Interviewer: What surface of the target does the binder cover?

Designer: A stretch of beta strands and the loops beside them, on an immunoglobulin domain-containing protein from Cyprinidae, the carp family. Every structure and binding outcome here is a computed prediction, with nothing measured.

Interviewer: The binder is an antibody Fv, with heavy (HC) and light (LC) chains each numbered sequentially. The target is: MWLTGVFGADEVKSVMEGDSVTLNPDLTQIQGFNQILWRFGSQGSIASIVGKDISYEDDEIFRDRLELDQTGNLTIKNMKTKHSGRYKAEINHSTGTLSTIFIVNVYGKHHIWSH

The starting design is: VH: QVQLVQSGAEVKKPGSSVKVSCKASGGTFSNYSIGWVRQAPGQGLEWVGSVIVIWGTPNYARKFQGRVTITADKSSNIAYMELTSLRFEDTAVYYCARTELKMEGGFVYPPNYGMDVWGQGTTVTVSS VL: QSALTQPPSASGSPGQSVTISCTGTYNIERNKYYVSWYQQHAGKVPKLMIFEDSKRPSGVPDRFSGSKSGNTASLTVSGLQAEDEADYYCSSTKLIFSRTVFGGGTKLTVL

The predicted pose of the binder on its target:
């Protein structure tokens, strides 16, 4: 039985500009889903999986940077500071929606030299 | 026989908001995606956004992100579109339209179907 | 974001065929896009003519056919009749997000 809500604790990830990050919502405890929908900040969806089909938004901020796998893990490649923010996995099912949230901080290369 | 009936015409001032309703009958509303399409006078069709009723989460055209809200009330079979901070260029006929979702192997898929049932349209006029 | 380009007008004589093009970003090795076509007579609501690139809803004559190749979709109207005079819109929808973009429309005139 699915209920609407947030599962898991918010995760904070820190990466350097140019690196990649993988966000893992850990769906092993969740039995079945119709869709996993990834959202960024206040913007709409950035990537989704329905059944076996994976799709990505073709918008400039994430163009050619996203990889979503069949297990629901989202990888963001070659990150820039503008990719810092709140990422939300929404797991949609016919009986409800669950979600989990990741806070990603991307530090510029010059940040290291400024210390 | 699926029908969509929309709320009546609205006249609004710039800066205000409008909320248009779309009531579905004759089918299973939770199996629908309800899309909103507008048409300014003498202009083409412009997609505003949609909601997949069973999940309740919407998708918006980038142009409207931040000032449109699209919802569905499964208990009443009504979808809503609210557009805020109205401008003169928001003057248009606003249509709702349904796309039926596909079920396969216990999963609900957004189908490749087009918008095959349309509401009658709601004229929204923004004038001072 | 105007992703789909249609000619603003098209014309043909009764009994002939006309093809309306719709060119956009259908380069989707990573994404699936589905094209629909809509007919709109003056003062009327739009009517779905083609979905899923080439399929016809029940009640749409088979003289309306759709195809897609590369980043161009086409609507072909064969055996033109006077009642085919209308505006025609293509749309592109990503399966997963239900996000839709319309072309600018084509006014079809039957001469």
């Amino acid at each position: 039985m699915w209920l609407t809500g947030v599962f898991g604790a918010d995760e904070v990830k820190s990466v350097m500009e140019g690196d990649s990050v993988t966000l893992n919502p850990d769906l092993t405890q969740i039995q079945g889903f119709n869709q996993i929908l990834w959202r960024f900040g206040s913007q709409g969806s950035i990537a989704s999986i329905v059944g076996k089909d994976i799709s990505y938004e073709d918008d400039e901020i994430f163009r050619d940077r996203l990889e979503l796998d069949q297990t629901g893990n989202l990888t963001i490649k070659n990150m820039k500071t503008k990719h810092s923010g709140r990422y939300k996995a929404e797991i949609n099912h016919s009986t409800g929606t669950l979600s989990t949230i990741f806070i990603v901080n991307v530090y510029g290369k010059h940040h290291i030299w400024s210390h | 026989q699926v029908q969509l009936v929309q709320s009546g015409a609205e006249v609004k001032k710039p800066g205000s908001s409008v909320k248009v309703s779309c009531k579905a009958s004759g089918g299973t509303f939770s199996n629908y995606s309800i899309g909103w399409v507008r048409q300014a006078p003498g202009q083409g069709l412009e997609w505003v956004g949609s909601v997949i009723v069973i999940w309740g989460t919407p998708n918006y055209a980038r142009k409207f992100q931040g000032r449109v809200t699209i919802t569905a009330d499964k208990s009443s079979n009504i979808a809503y579109m609210e557009l805020t901070s109205l401008r003169f260029e928001d003057t248009a006929v606003y249509y709702c339209a349904r796309t039926e979702l596909k079920m396969e192997g216990g999963f609900v898929y957004p189908p490749n179907y087009g918008m095959d049932v349309w509401g009658q349209g709601t004229t929204v006029t923004v004038s001072s | 974001q105007s992703a789909l380009t249609q000619p603003p007008s098209a014309s043909g004589s009764p009994g002939q065929s006309v093809t309306i093009s719709c060119t956009g970003t259908y380069n989707i090795e990573r994404n699936k896009y589905y094209v629909s076509w809509y007919q709109q007579h003056a003062g009327k609501v739009p009517k779905l003519m083609i979905f899923e690139d080439s399929k016809r809803p029940s009640g749409v004559p088979d003289r309306f056919s759709g195809s897609k190749s590369g980043n161009t979709a086409s609507l072909t109207v064969s055996g033109l009749q006077a009642e085919d005079e209308a505006d025609y819109y293509c749309s592109s929808t990503k399966l997963i997000f239900s996000r839709t973009v319309f072309g600018g429309g084509t006014k079809l005139t039957v001469l």

Each variant builds on the template, the best design so far. What about aspartate in place of LC Lys32, with leucine in place of LC Phe97?

Designer: That variant is predicted to bind more weakly. In the template, LC Lys32 forms a salt bridge with target Asp53, and LC Phe97 lies against a patch including target Leu37 and Ser48. The variant cannot be placed reliably, so repulsion between the aspartates is only an inference.

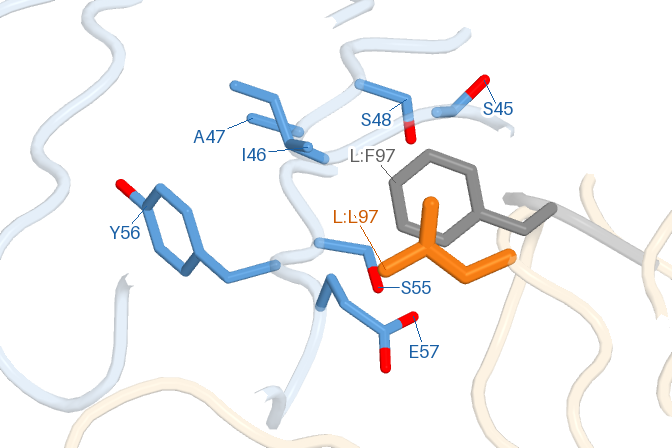
Leucine (orange) in place of LC Phe97 (gray), with target residues including Ser45, Ser48 and Ser55 in blue. The close-ups each come from a single predicted structure, whose polar contacts are dashed; the description keeps to bonds found in a majority of the models.

Interviewer: Lysine in place of LC Glu29, and proline in place of LC Arg99?

Designer: The predicted effect is large and positive, and this becomes the template. The contacts don't explain it: LC position 29 has no stable contact either way, and proline gives up a salt bridge to target Glu57. LC Leu95 gains contact with target Val50, while several HC contacts disappear.

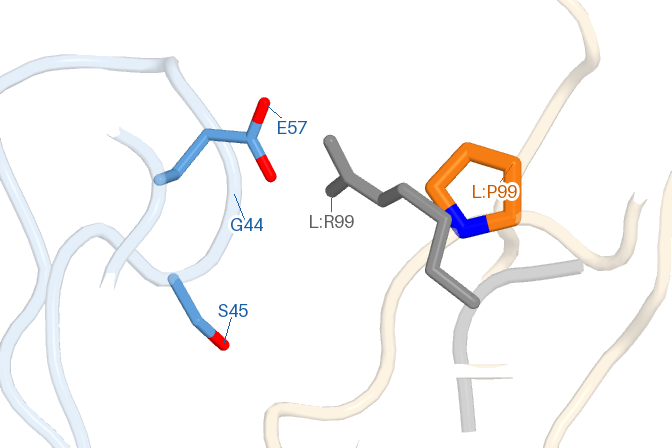
Proline in place of LC Arg99, with target Gly44, Ser45 and Glu57.

Interviewer: Tyrosine in place of both LC Arg30 and LC Leu95?

Designer: Predicted binding is much weaker, with no dependable placement. The template's arginine pairs with target Asp58 and Glu67, rests against Tyr56 and hydrogen-bonds to the Leu66 backbone. Tyrosine lacks its charge, and may also be too bulky where LC Leu95 meets target Val50 and Asp53.

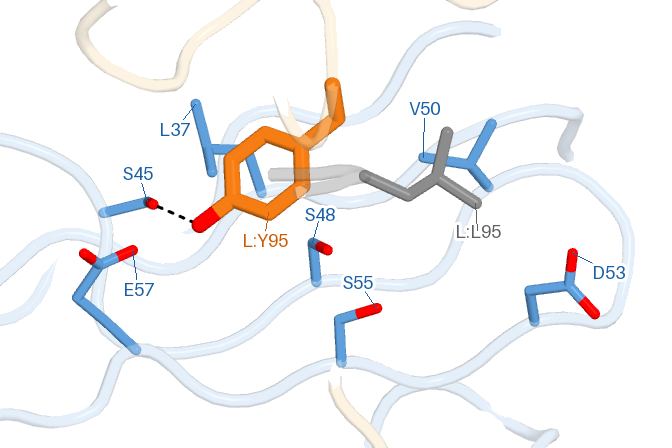
Tyrosine in place of LC Leu95, with target Ser48, Val50, Asp53 and Ser55.

Interviewer: Valine in place of HC Phe107, and proline in place of HC Val108?

Designer: Here the predicted effect is negative. The phenylalanine ring lies against target Gly32, Phe33 and His93, whereas valine meets Asn34, Gln35 and Ser94. The proline's backbone gains a hydrogen bond to target Gln35, but its rigidity may not suit this loop.

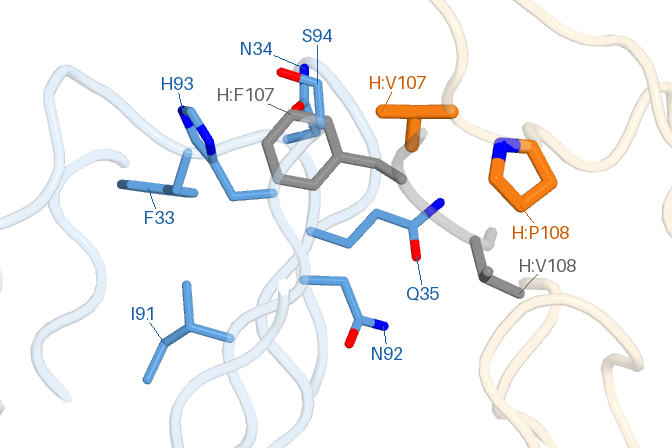
Valine and proline in place of HC Phe107 and Val108, with target Asn34, Gln35 and Ser94.

Interviewer: Alanine in place of HC Phe107, with leucine in place of LC Phe97?

Designer: This pair is predicted to bind more weakly. Alanine contacts target Asn34 instead of the ring's partners, leucine still reaches target Leu37, and LC Leu95 loses target Val50. The smaller side chains probably bury less surface.

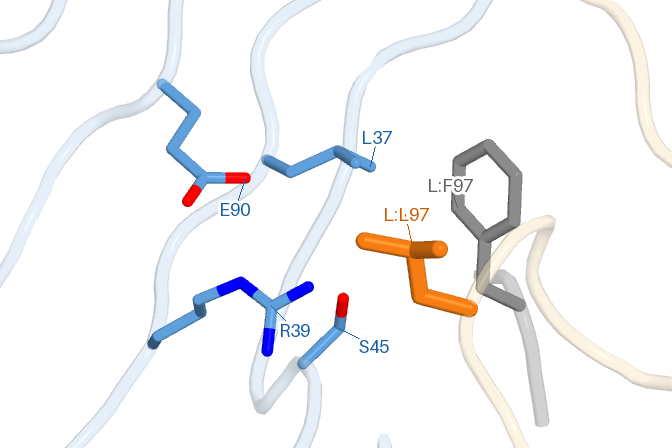
Leucine in place of LC Phe97, with target Leu37, Arg39 and Ser45.

Interviewer: Leucine in place of HC Phe107, and methionine in place of LC Lys94?

Designer: The predicted effect is strongly negative, and the binding position is uncertain. The template's lysine forms a salt bridge with target Glu57 and a hydrogen bond to the Tyr56 backbone. Methionine's side chain can do neither, a plausible cause, though the leucine may contribute.

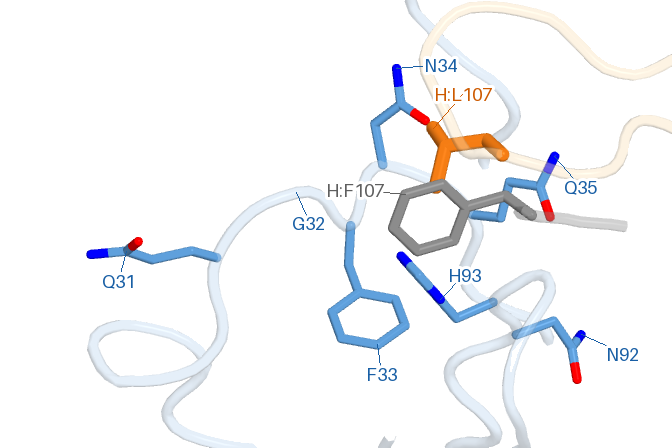
Leucine in place of HC Phe107, with target Gly32, Phe33 and His93.

Interviewer: Methionine in place of HC Phe107, and arginine in place of HC Val108?

Designer: It is predicted to bind far more weakly. Methionine trades the ring's contacts for target Asn34, which the arginine only grazes. Where valine brushed target Gln35, there is now a large charged group, apparently without a partner.

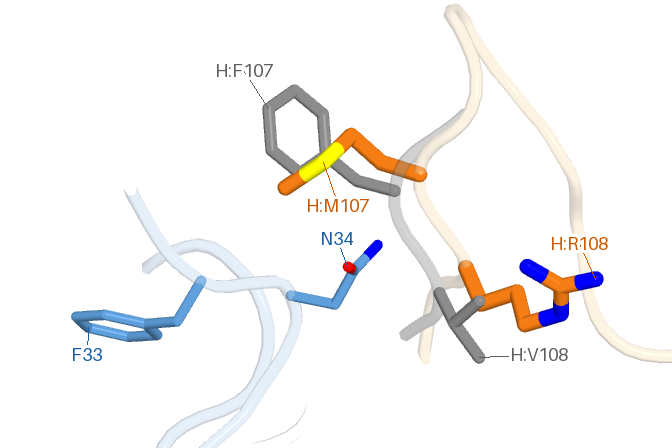
Methionine and arginine in place of HC Phe107 and Val108, with target Phe33 and Asn34 and the old binder overlaid on the new pose.

Interviewer: Leucine in place of HC Phe107, with tyrosine in place of LC Arg30?

Designer: Much weaker binding is predicted, and no trustworthy arrangement emerges. Losing the charge that faces target Asp58 and Glu67 may be costly, but the ring against target Phe33 goes too.

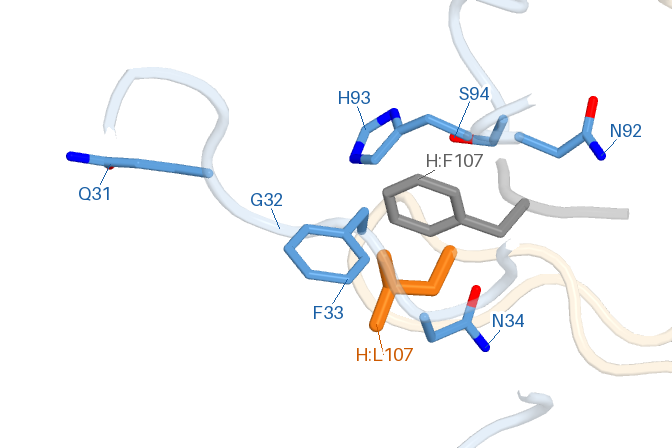
Leucine in place of HC Phe107, with target Phe33, Asn34 and His93.

Interviewer: Serine in place of LC Arg30, and threonine in place of LC Leu95?

Designer: They have a large negative predicted effect. Serine keeps none of the arginine's contacts, presumably being too short as well as uncharged. Threonine retains target Val50 but loses Asp53.

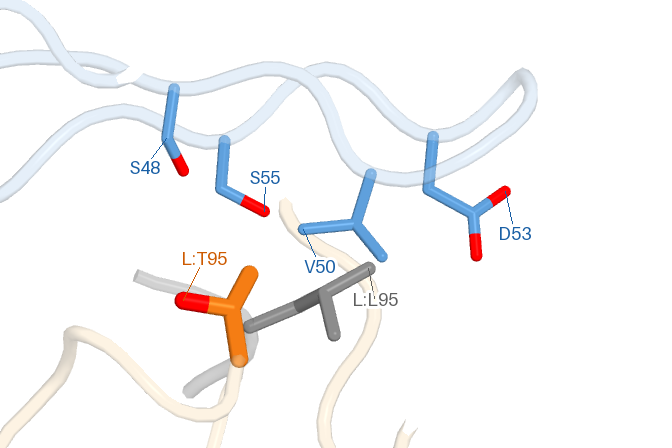
Threonine in place of LC Leu95, with target Ser48, Val50, Asp53 and Ser55.

Interviewer: Lysine in place of HC Phe107, asparagine in place of HC Val108, and serine in place of LC Phe97?

Designer: The variant is predicted to bind more weakly, and it shifts on the target. Lysine finds no lasting partner, and asparagine only skims target Asn34. Serine hydrogen-bonds to target Ser48, which may not repay the lost hydrophobic contact with Leu37.

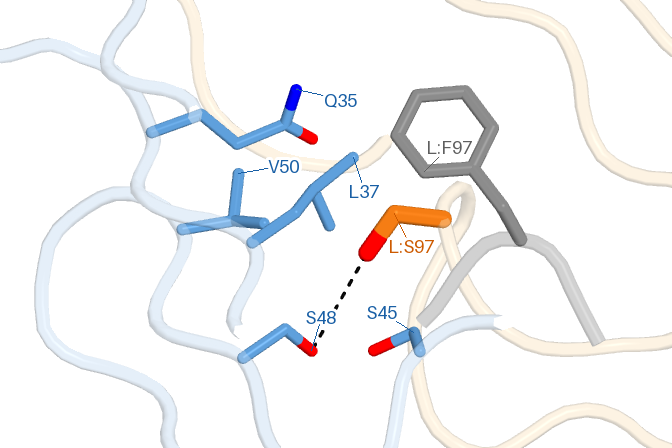
Serine in place of LC Phe97, with target Leu37, Ser48 and Val50.

Interviewer: Glutamate in place of HC Pro110, and arginine in place of LC Lys32?

Designer: Predicted binding falls sharply, with no reliable placement. The old contacts explain little, since the proline only brushes target Val50, and the lysine target Asp53 and Ile54. Perhaps proline holds the loop's shape, or a charge is unwelcome beside that valine.

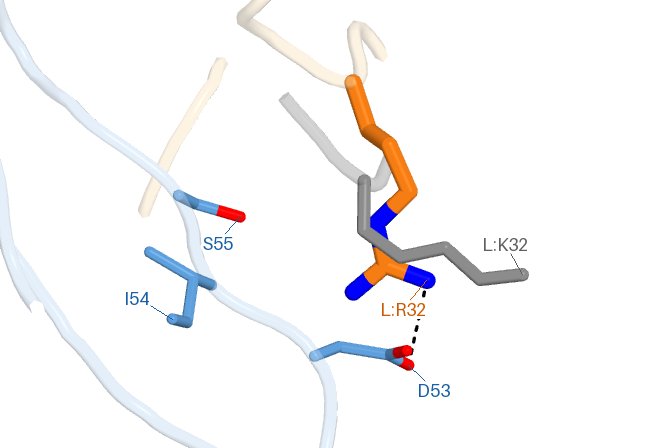
Arginine in place of LC Lys32, with target Asp53, Ile54 and Ser55.

Interviewer: Lysine in place of HC Gly105, with tyrosine in place of LC Arg30?

Designer: This is predicted to bind much more weakly, and its contacts are too uncertain to read. Tyrosine cannot reproduce the arginine's salt bridges, and lysine may crowd the spot where glycine approaches target His93.

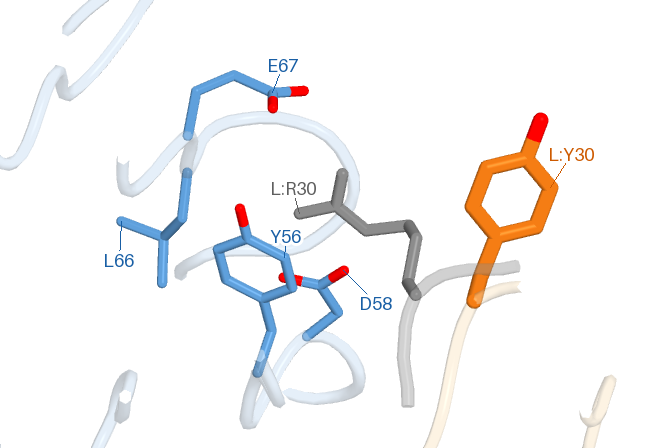
Tyrosine in place of LC Arg30, overlaid on the template's pose, with target Tyr56, Asp58, Leu66 and Glu67.

Interviewer: Valine in place of both HC Phe107 and HC Tyr109, plus asparagine in place of LC Leu95?

Designer: The predicted effect is positive, making this the template. Asparagine keeps contact with target Val50 and adds hydrogen bonds to Ser48 and Ser55, whose hydroxyls suit an amide. HC Val107 meets target Asn34, HC Val109 loses the tyrosine's faint contacts, and HC Ile54 settles against target Ser94. The asparagine is an attractive explanation, but no variant isolates it.

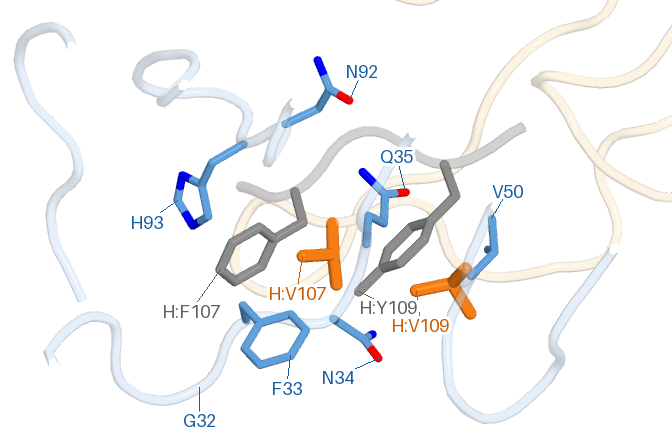
Valines in place of HC Phe107 and Tyr109, with target Phe33, Asn34, Val50 and His93.

Interviewer: Tyrosine back in place of HC Val109, and glutamate in place of LC Ile28?

Designer: This one is predicted to bind more tightly, and both changes are kept. Neither position holds a stable contact before or after, so the effect seems indirect. Backbone hydrogen bonds rearrange: HC Gly105 takes over target Ser94 from HC Gly106, which now pairs with target Gly32 and Asn34. Meanwhile, LC Arg30 loses its bridge to target Glu67.

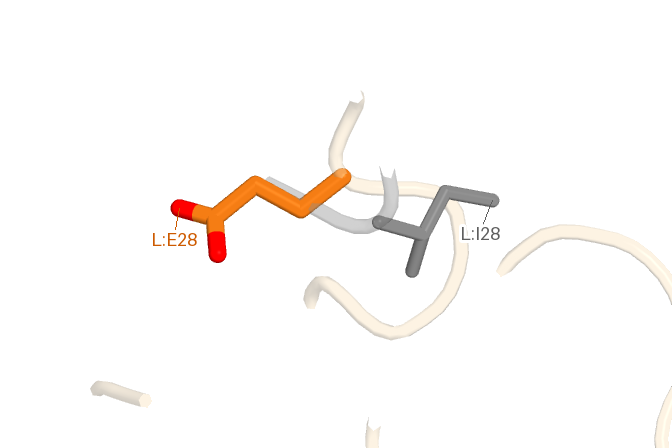
Glutamate in place of LC Ile28, with no target residue near enough to draw.

Interviewer: Glutamine in place of HC Trp55, leucine in place of HC Gly105, and histidine in place of LC Arg30?

Designer: Together, their predicted effect is strongly negative. Glutamine scarcely reaches target Asn92, where tryptophan rested. Histidine keeps target Tyr56 but loses Asp58 and Leu66. The backbone bonds from HC positions 105 and 106 to target Ser94, Gly32, Asn34 and Gln35 vanish, perhaps because leucine cannot adopt glycine's conformation.

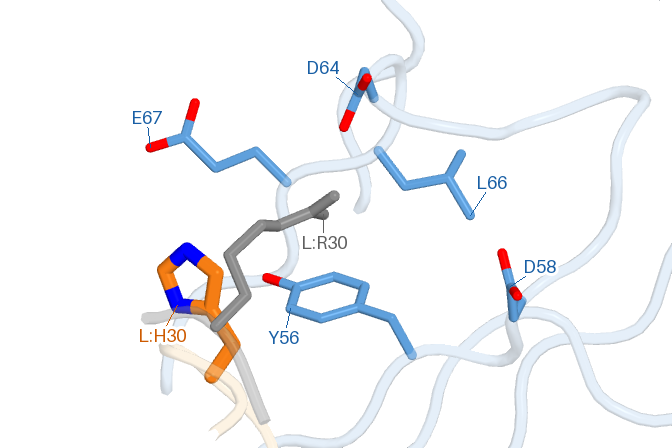
Histidine in place of LC Arg30, with target Tyr56, Asp58, Leu66 and Glu67.

Interviewer: Which design comes out best?

Designer: The one with HC Val107 and LC Glu28, Lys29, Asn95 and Pro99. It is predicted to bind far more tightly than the start, with a confidently modelled interface: VH: QVQLVQSGAEVKKPGSSVKVSCKASGGTFSNYSIGWVRQAPGQGLEWVGSVIVIWGTPNYARKFQGRVTITADKSSNIAYMELTSLRFEDTAVYYCARTELKMEGGVVYPPNYGMDVWGQGTTVTVSS VL: QSALTQPPSASGSPGQSVTISCTGTYNEKRNKYYVSWYQQHAGKVPKLMIFEDSKRPSGVPDRFSGSKSGNTASLTVSGLQAEDEADYYCSSTKNIFSPTVFGGGTKLTVL

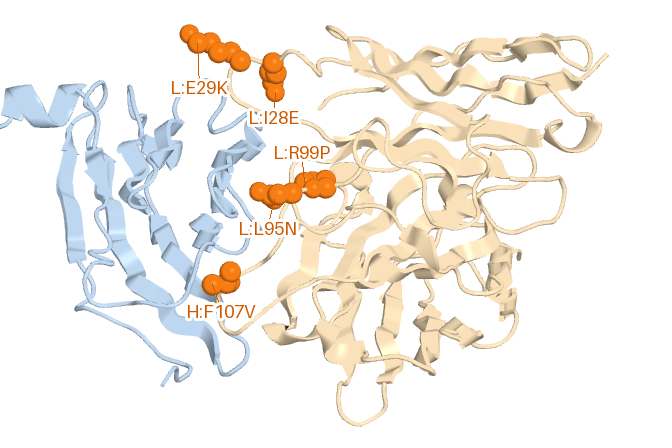
The final complex, with the target pale blue, the binder pale orange and side chains that differ from the start as orange spheres.

Interviewer: So what does this target want from a binder?

Designer: Along its acidic strand, the predictions favor long, positive side chains: LC Arg30 facing target Asp58, and LC Lys94 facing target Glu57. Nearby, they favor a small amide at LC 95 for target Ser48 and Ser55, and an aromatic ring at LC 97 over target Leu37 and Val50.

Against the target's loops, they favor hydrophobic HC Ile54 and Trp55, glycines at HC 105 and 106 for backbone hydrogen bonds, and valines at HC 107 and 108, although HC Val107 appears in both a predicted gain and a predicted loss.

They disfavor replacing LC Arg30 above all, along with altering LC Lys32 or Lys94, shrinking LC Phe97, enlarging HC Gly105, or adding charge at HC 107, 108 or 110. Since changes always come in groups, each preference remains an inference.